A protein surface that mixes charged side chains with aromatic and aliphatic ones poses an awkward chemical problem: a binder has to displace water from it, and every polar group it covers needs a replacement partner. The site considered here, on a bacterial DUF4258 domain-containing protein, was a surface of this kind, and the binder was a helical minibinder of 74 residues.

Target sequence: MNDIVAIVKKIKNRQYEFSKHAVDQTISRDISVSEVEQAISDNAVIIEDYPNDKYGPSCLILGYTQNGRPLHIQCSYPSRWLIKIITLYQPNPELWLENRVRKSK

Starting binder sequence: MSEEVKEYRKAIKEASPKNIERNMLILRMAAGYYMDTGDEDGKEAAKAFIERLKKYATTERDKKDLRKLEKILN

In silico complex, binder last:
């Protein structure tokens, strides 16, 4: 849980980078950098942990933009000066219960 | 030259100075790639892009961000 506080601090300080995949997703999914910064705020929560991700240890964050848009943002844990935003999307309610819990089926 | 470097060199070349938010995103991607790989061609492209963006950054937040990224690349 201290990890979410550290991630939010990195975002507030603009100490982050985007993967190429995440850059493409901002364009294709119409998600602005401002919306990412809004979503990773003091109310953001880590909903999944990925200790063996190909970009190193990472997590999935649920947050909401200022207008209430739910976002899922996968990012690295802060082990470098810049944390990496790996992937981002608006959760599909057919795949996620209340934006938080995967539907198995 | 890697496909990642080719891709963001193309994005930098085609960048509109009016879209500062998109340009900062491209710059952060390029800086991150350099930090991951040590690719000197990518570093030089990112540094040149920073110099262009300094002319169009109007907010103190954008100016501060450019200075931070410049330090990372030096």
């Amino acid at each position: 849980m201290n990890d979410i506080v550290a991630i939010v601090k990195k975002i507030k300080n603009r100490q982050y980078e985007f993967s190429k995949h995440a850059v493409d997703q901002t364009i294709s999914r119409d998600i602005s950098v401002s919306e990412v910064e809004q979503a990773i705020s003091d109310n953001a929560v880590i909903i999944e942990d990925y200790p063996n991700d190909k970009y190193g240890p990472s997590c999935l964050i649920l947050g909401y933009t200022q207008n209430g848009r739910p976002l899922h943002i996968q990012c690295s844990y802060p082990s470098r000066w810049l944390i990496k935003i790996i992937t981002l999307y608006q959760p599909n309610p057919e795949l996620w219960l209340e934006n938080r819990v995967r539907k198995s089926k | 030259m890697s496909e990642e470097v080719k891709e963001y060199r193309k994005a930098i070349k085609e960048a509109s100075p009016k879209n500062i938010e998109r340009n900062m995103l491209i710059l952060r991607m390029a800086a991150g790639y350099y930090m991951d790989t040590g690719d000197e061609d990518g570093k030089e492209a990112a540094k040149a892009f920073i110099e262009r963006l300094k002319k169009y950054a109007t907010t103190e937040r954008d100016k501060k961000d450019l200075r931070k990224l410049e330090k990372i690349l030096n």

All structures and outcomes came from computation, and none was measured in an experiment. Each mutant was made from, and compared with, the best design so far, called the template. Substitutions always refer to the binder.

With R28E, the binder likely ranked below the starting design, which served as the first template. The substitution reversed a charge on the binder's second helix. Neither version could be placed reliably on the target, so no contact could account for the difference, and R28 was kept.

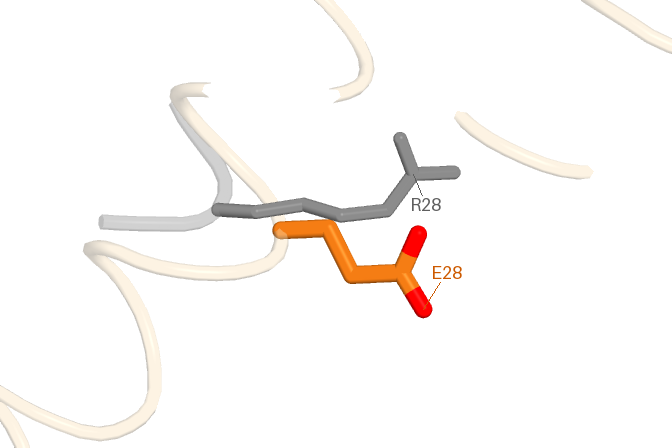
R28E, with the old binder laid onto the new pose, the old side chain in gray and the new in orange; target residues, blue in other close-ups, are too distant to appear. In every panel, a dashed line is a polar contact in that particular model; only those that persist from model to model count as bonds in the text.

As a variant of the template, D36R was predicted to be a weaker binder of the target. This was the opposite charge reversal, farther along the second helix. The binding arrangement was again uncertain both before and after, which left the result without a structural explanation. The template did not change.

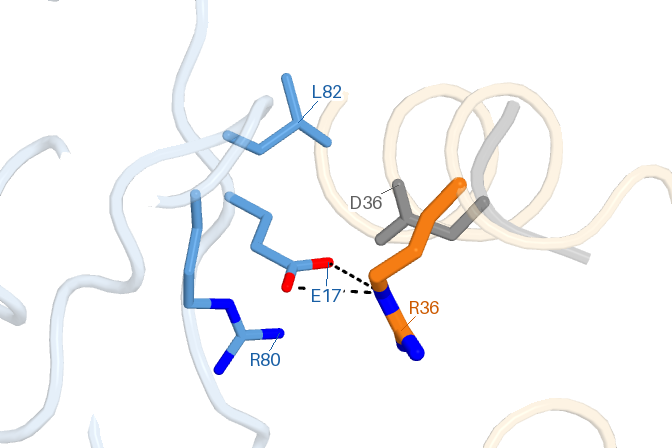
D36R, with the old binder laid onto the new pose, beside target residues E17, R80 and L82.

For K68V, the computed call was: better. With lysine at this position on the fourth helix, the binder had no dependable placement; with valine it acquired one, in which V68 lay against the target's R14. Removing a positive charge near an arginine plausibly helped, as did offering a nonpolar surface to the hydrocarbon part of that side chain. This mutant became the template.

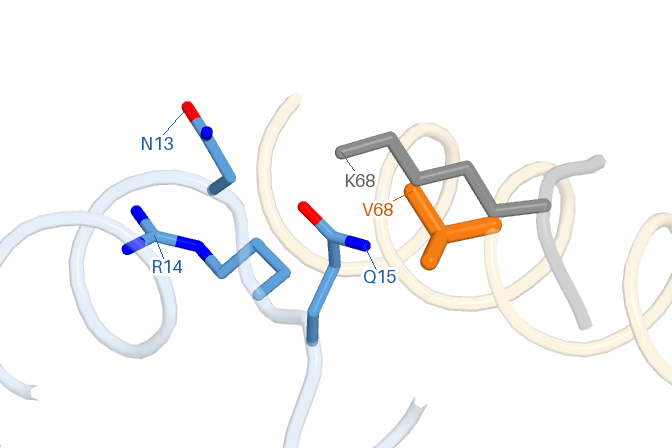
K68V beside target residues N13, R14 and Q15.

The binder was next altered by R28A, and its predicted grip on the target was greatly loosened. In the template, R28 hydrogen-bonded to the backbone of the target's R14 and Y16 and rested against its Y16, E17 and F18. An alanine methyl group could neither reach as far nor donate hydrogen bonds, and the mutant had no well-defined binding mode. This suggested that R28 was an anchor, and it stayed.

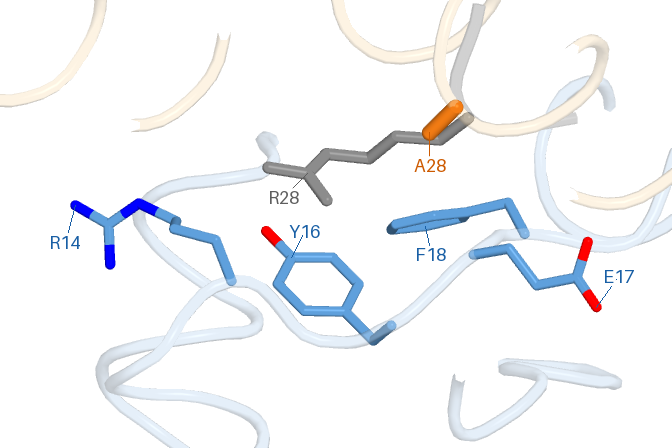
R28A with target residues R14, Y16, E17 and F18.

With R28E, now tried alongside V68, the binder likely ranked far below the template. The complex again became uncertain, but this time the arginine's contacts suggested why. Backbone carbonyls need hydrogen-bond donors, which a carboxylate lacks, and the new negative charge would also have sat near the target's E17. The substitution was discarded.

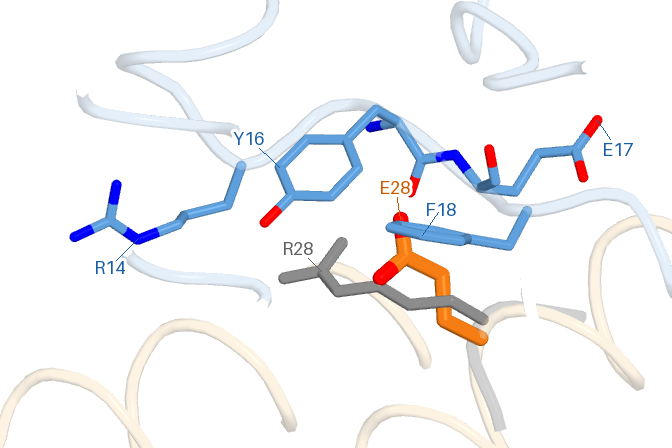
R28E laid onto the earlier design's pose, with target residues R14, Y16, E17 and F18.

The I72A variant was predicted to be a much stronger binder than the template. On the fourth helix, I72 had touched only the target's L82, whereas the smaller alanine met both W81 and L82. The binder's V68 also gained contact with target Q15, and its K71 with target W81, although its M29 lost touch with target S19. Trimming a side chain can enlarge an interface, in this case probably by letting the helix settle closer. I72A joined K68V in the template.

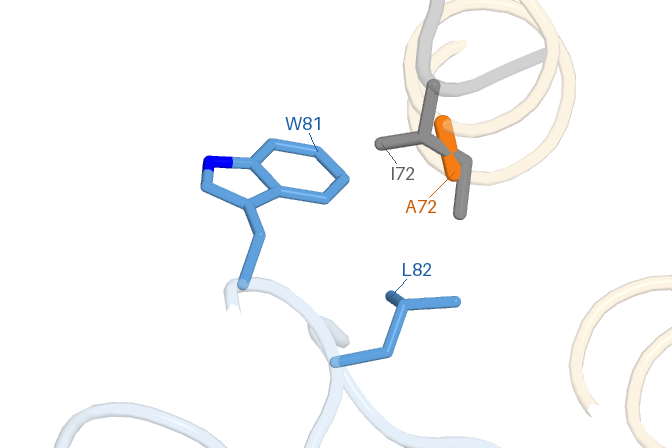
I72A next to target residues W81 and L82.

For D36R on this new template, the computed call was: worse. The binder's D36 had formed salt bridges with the target's R80 and K84, despite lying near the target's acidic E17. Arginine lost both bridges and brought its own positive charge close to K84. Attraction to the basic pair apparently outweighed repulsion from E17, and the aspartate was retained.

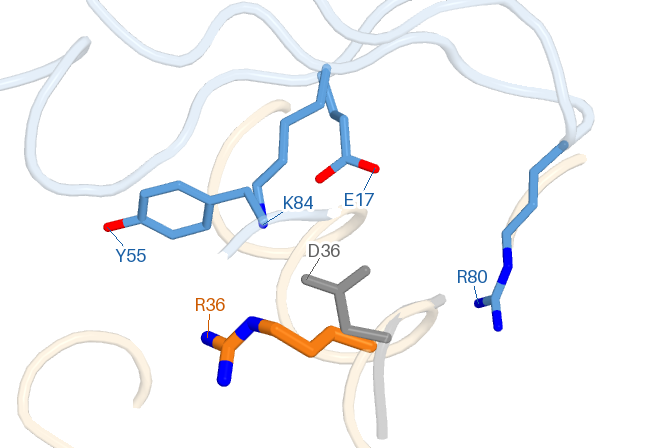
D36R among target residues E17, Y55, R80 and K84.

The binder was then altered by Y8F, and its modelled grip tightened greatly. The substitution removed a hydroxyl group from the first helix, where neither tyrosine nor phenylalanine made lasting contact with the target. The contacts therefore did not explain the gain; an effect on the packing of the binder's own helices was only a possibility. Y8F was carried forward with K68V and I72A.

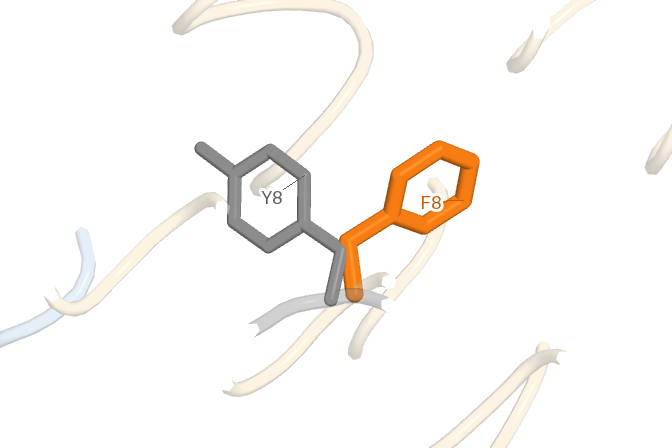
Y8F, with no target residue near enough to be drawn.

With V68S, the binder likely ranked far below the template. Valine had nestled against the target's R14, Q15 and W81. Serine kept only R14, to whose backbone it added a hydrogen bond. Meanwhile the binder's K64 gained a hydrogen bond to the backbone of target K12 but came near the like charge of R14. The new polar bonds seemed a poor exchange for nonpolar packing, and valine remained.

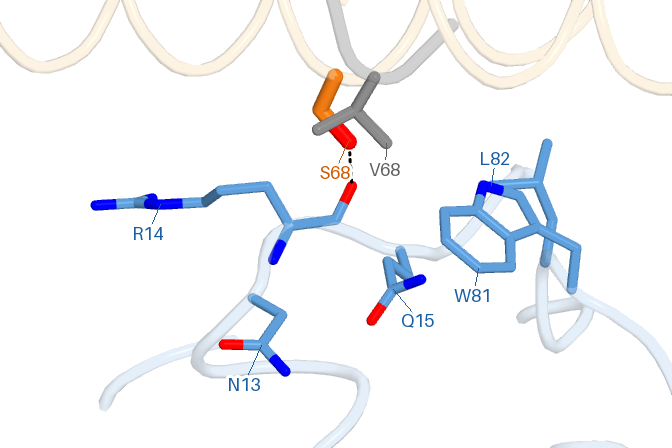
V68S with target residues N13, R14, Q15, W81 and L82.

As a variant of the template, D36Y was expected to bind more weakly. Tyrosine leaned on the target's R80 but gave up the salt bridges to R80 and K84. Elsewhere, binder M35 reached target L82 and binder K64 reached target N13, while binder E7 left target K20. Since both a neutral and a positive replacement had fared worse, the negative charge itself probably mattered, and D36 was kept.

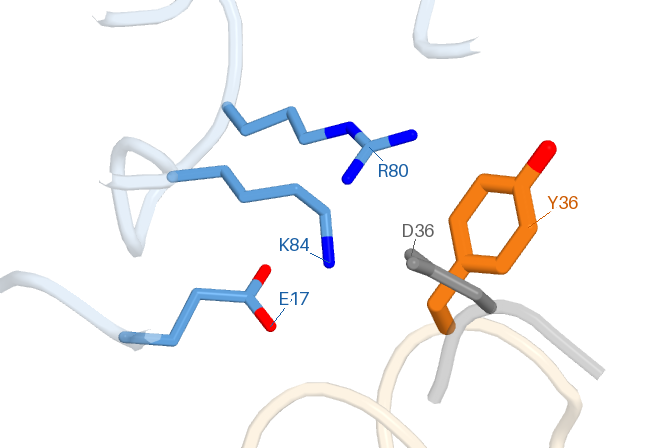
D36Y beside target residues E17, R80 and K84.

For V68L, the computed call was: no real difference. Leucine preserved the contacts with the target's R14 and W81, though not with Q15. The binder's E3 and M29 picked up target K20 and F18, respectively, and its K64 came away from R14. Position 68 thus appeared to tolerate some extra bulk in a hydrophobic side chain. The template kept valine.

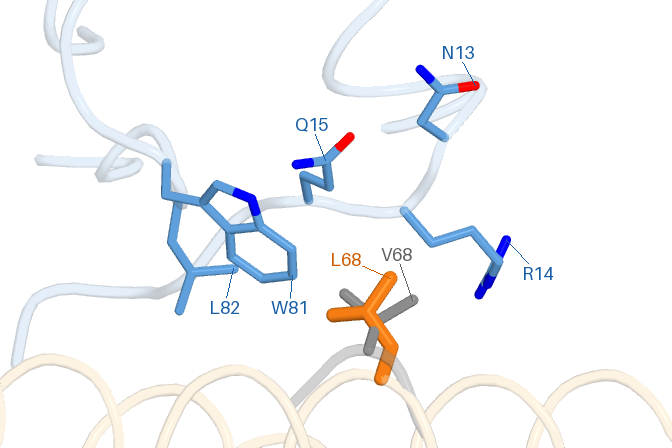
V68L with target residues N13, R14, Q15, W81 and L82.

When the binder was altered by D65E, its predicted hold on the target loosened sharply. On the fourth helix, D65 had both touched the target's R14 and formed a salt bridge with it. Glutamate still touched R14, but the bridge was gone. The charge was identical, so the extra methylene group had presumably moved the carboxylate out of pairing position. Even a conservative substitution can upset a geometry this particular, and D65 stayed.

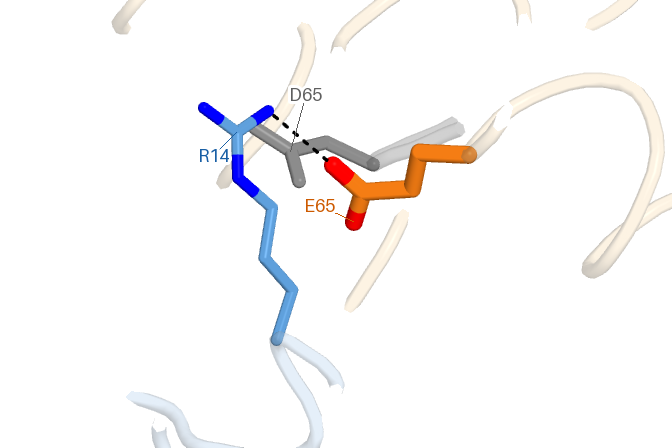
D65E next to target residue R14.

With K64N, the binder likely ranked alongside the template. The lysine, also on the fourth helix, had lain against the target's R14, which the shorter asparagine only grazed. That contact seemed to contribute little, or its loss was offset by removing a positive charge near the arginine. The substitution was not adopted.

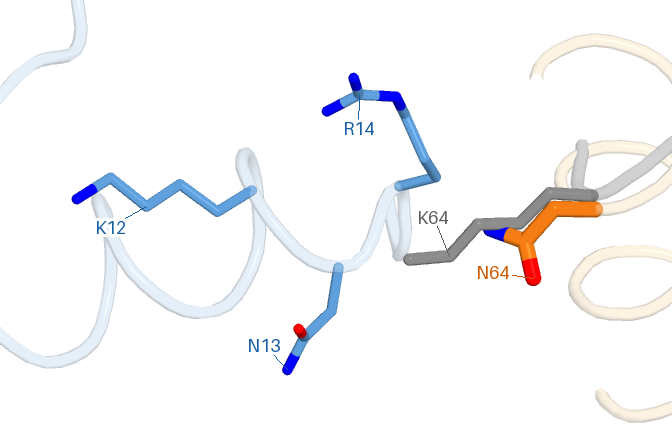
K64N with target residues K12, N13 and R14.

The R61Q variant was modelled as a much weaker binder than the template. From the fourth helix, R61 had formed a salt bridge with the target's E37 while resting against R14, despite their shared positive charge. Glutamine kept the R14 contact and removed the repulsion, but it lost the bridge. The pairing with E37 was apparently worth much more than the repulsion cost, and R61 was retained.

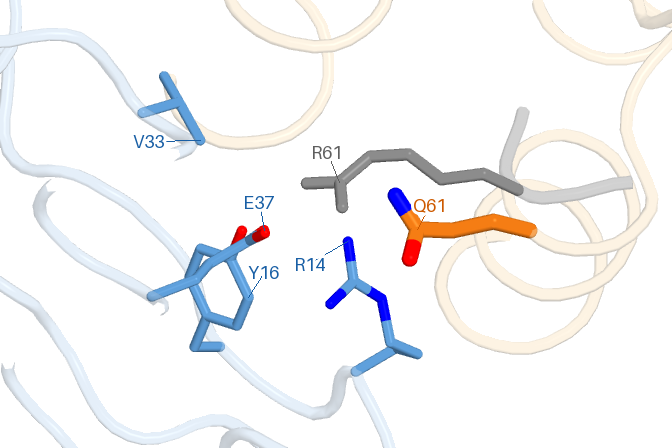
R61Q among target residues R14, Y16, V33 and E37.

For R28Y, the computed call was: far worse. In this template, R28 still hydrogen-bonded to the backbone of the target's R14 and Y16 and lay against Y16 and F18. With tyrosine, no trustworthy binding arrangement emerged. Taken with the alanine and glutamate results, this suggested that bulk alone was insufficient and that the site favored arginine's flexible reach and multiple hydrogen-bond donors. The template was unchanged.

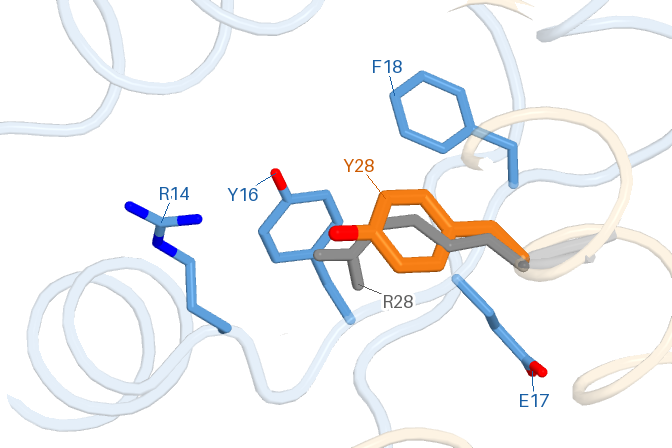
R28Y with target residues R14, Y16, E17 and F18.

The binder was altered by V68N, and its expected grip became much looser. Asparagine exchanged valine's packing against the target's R14, Q15 and W81 for a hydrogen bond to the backbone of target N13, and the backbone of binder G32 gained one to target E17. As with serine, added hydrogen bonds did not appear to repay the loss of hydrophobic contact. Valine was kept.

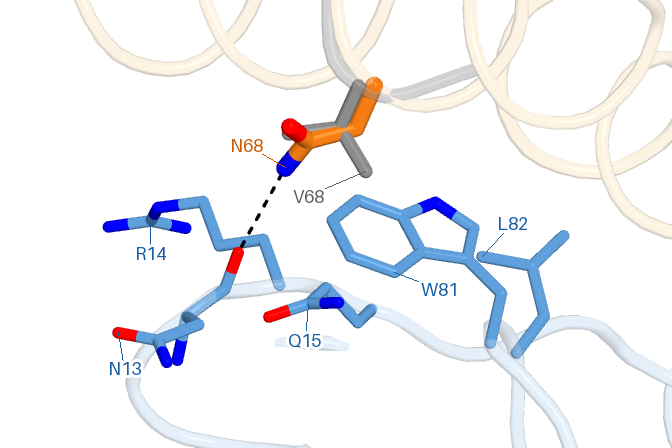
V68N with target residues N13, R14, Q15, W81 and L82.

The best design overall was Y8F+K68V+I72A. It was predicted to bind far better than the starting design, and its interface was modelled with confidence.

Final binder sequence: MSEEVKEFRKAIKEASPKNIERNMLILRMAAGYYMDTGDEDGKEAAKAFIERLKKYATTERDKKDLRVLEKALN

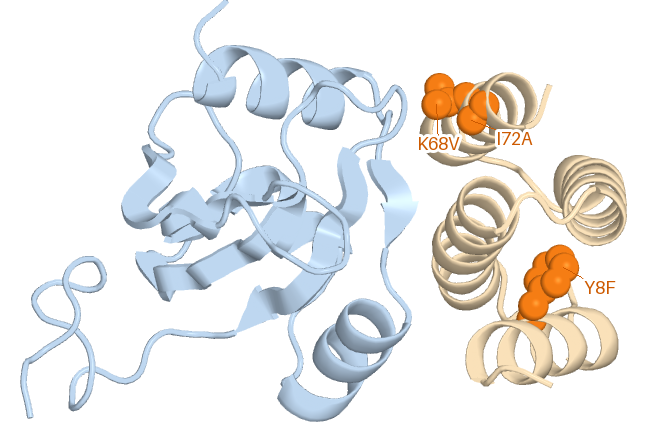
The whole final complex, with the target in pale blue, the binder in pale orange and the side chains of Y8F+K68V+I72A as orange spheres.

Against this target, the predictions favored an interface carried mainly by the binder's second and fourth helices. On the second, they favored arginine at 28, hydrogen-bonded to the target backbone at R14 and Y16, and aspartate at 36, paired with the target's R80 and K84. Binder L25 and M29, with E4 and E7 from the first helix, covered the target's F18, K20 and V23, although no substitution tested their importance. On the fourth helix, the preference was for arginine at 61 opposite target E37, aspartate at 65 opposite target R14, an aliphatic valine or leucine at 68 against target R14 and W81, and a small alanine at 72 against target W81 and L82. Position 64 accepted either lysine or asparagine, and phenylalanine was preferred to tyrosine at 8 for reasons the contacts did not reveal.

The predictions disfavored replacing R28, giving up the charges at 36 or 61, lengthening the acid at 65, placing a polar or charged side chain at 68, and keeping a bulky isoleucine at 72. The favored binder combined closely fitting nonpolar side chains near the target's W81 with charged ones of the proper sign and length to reach their partners.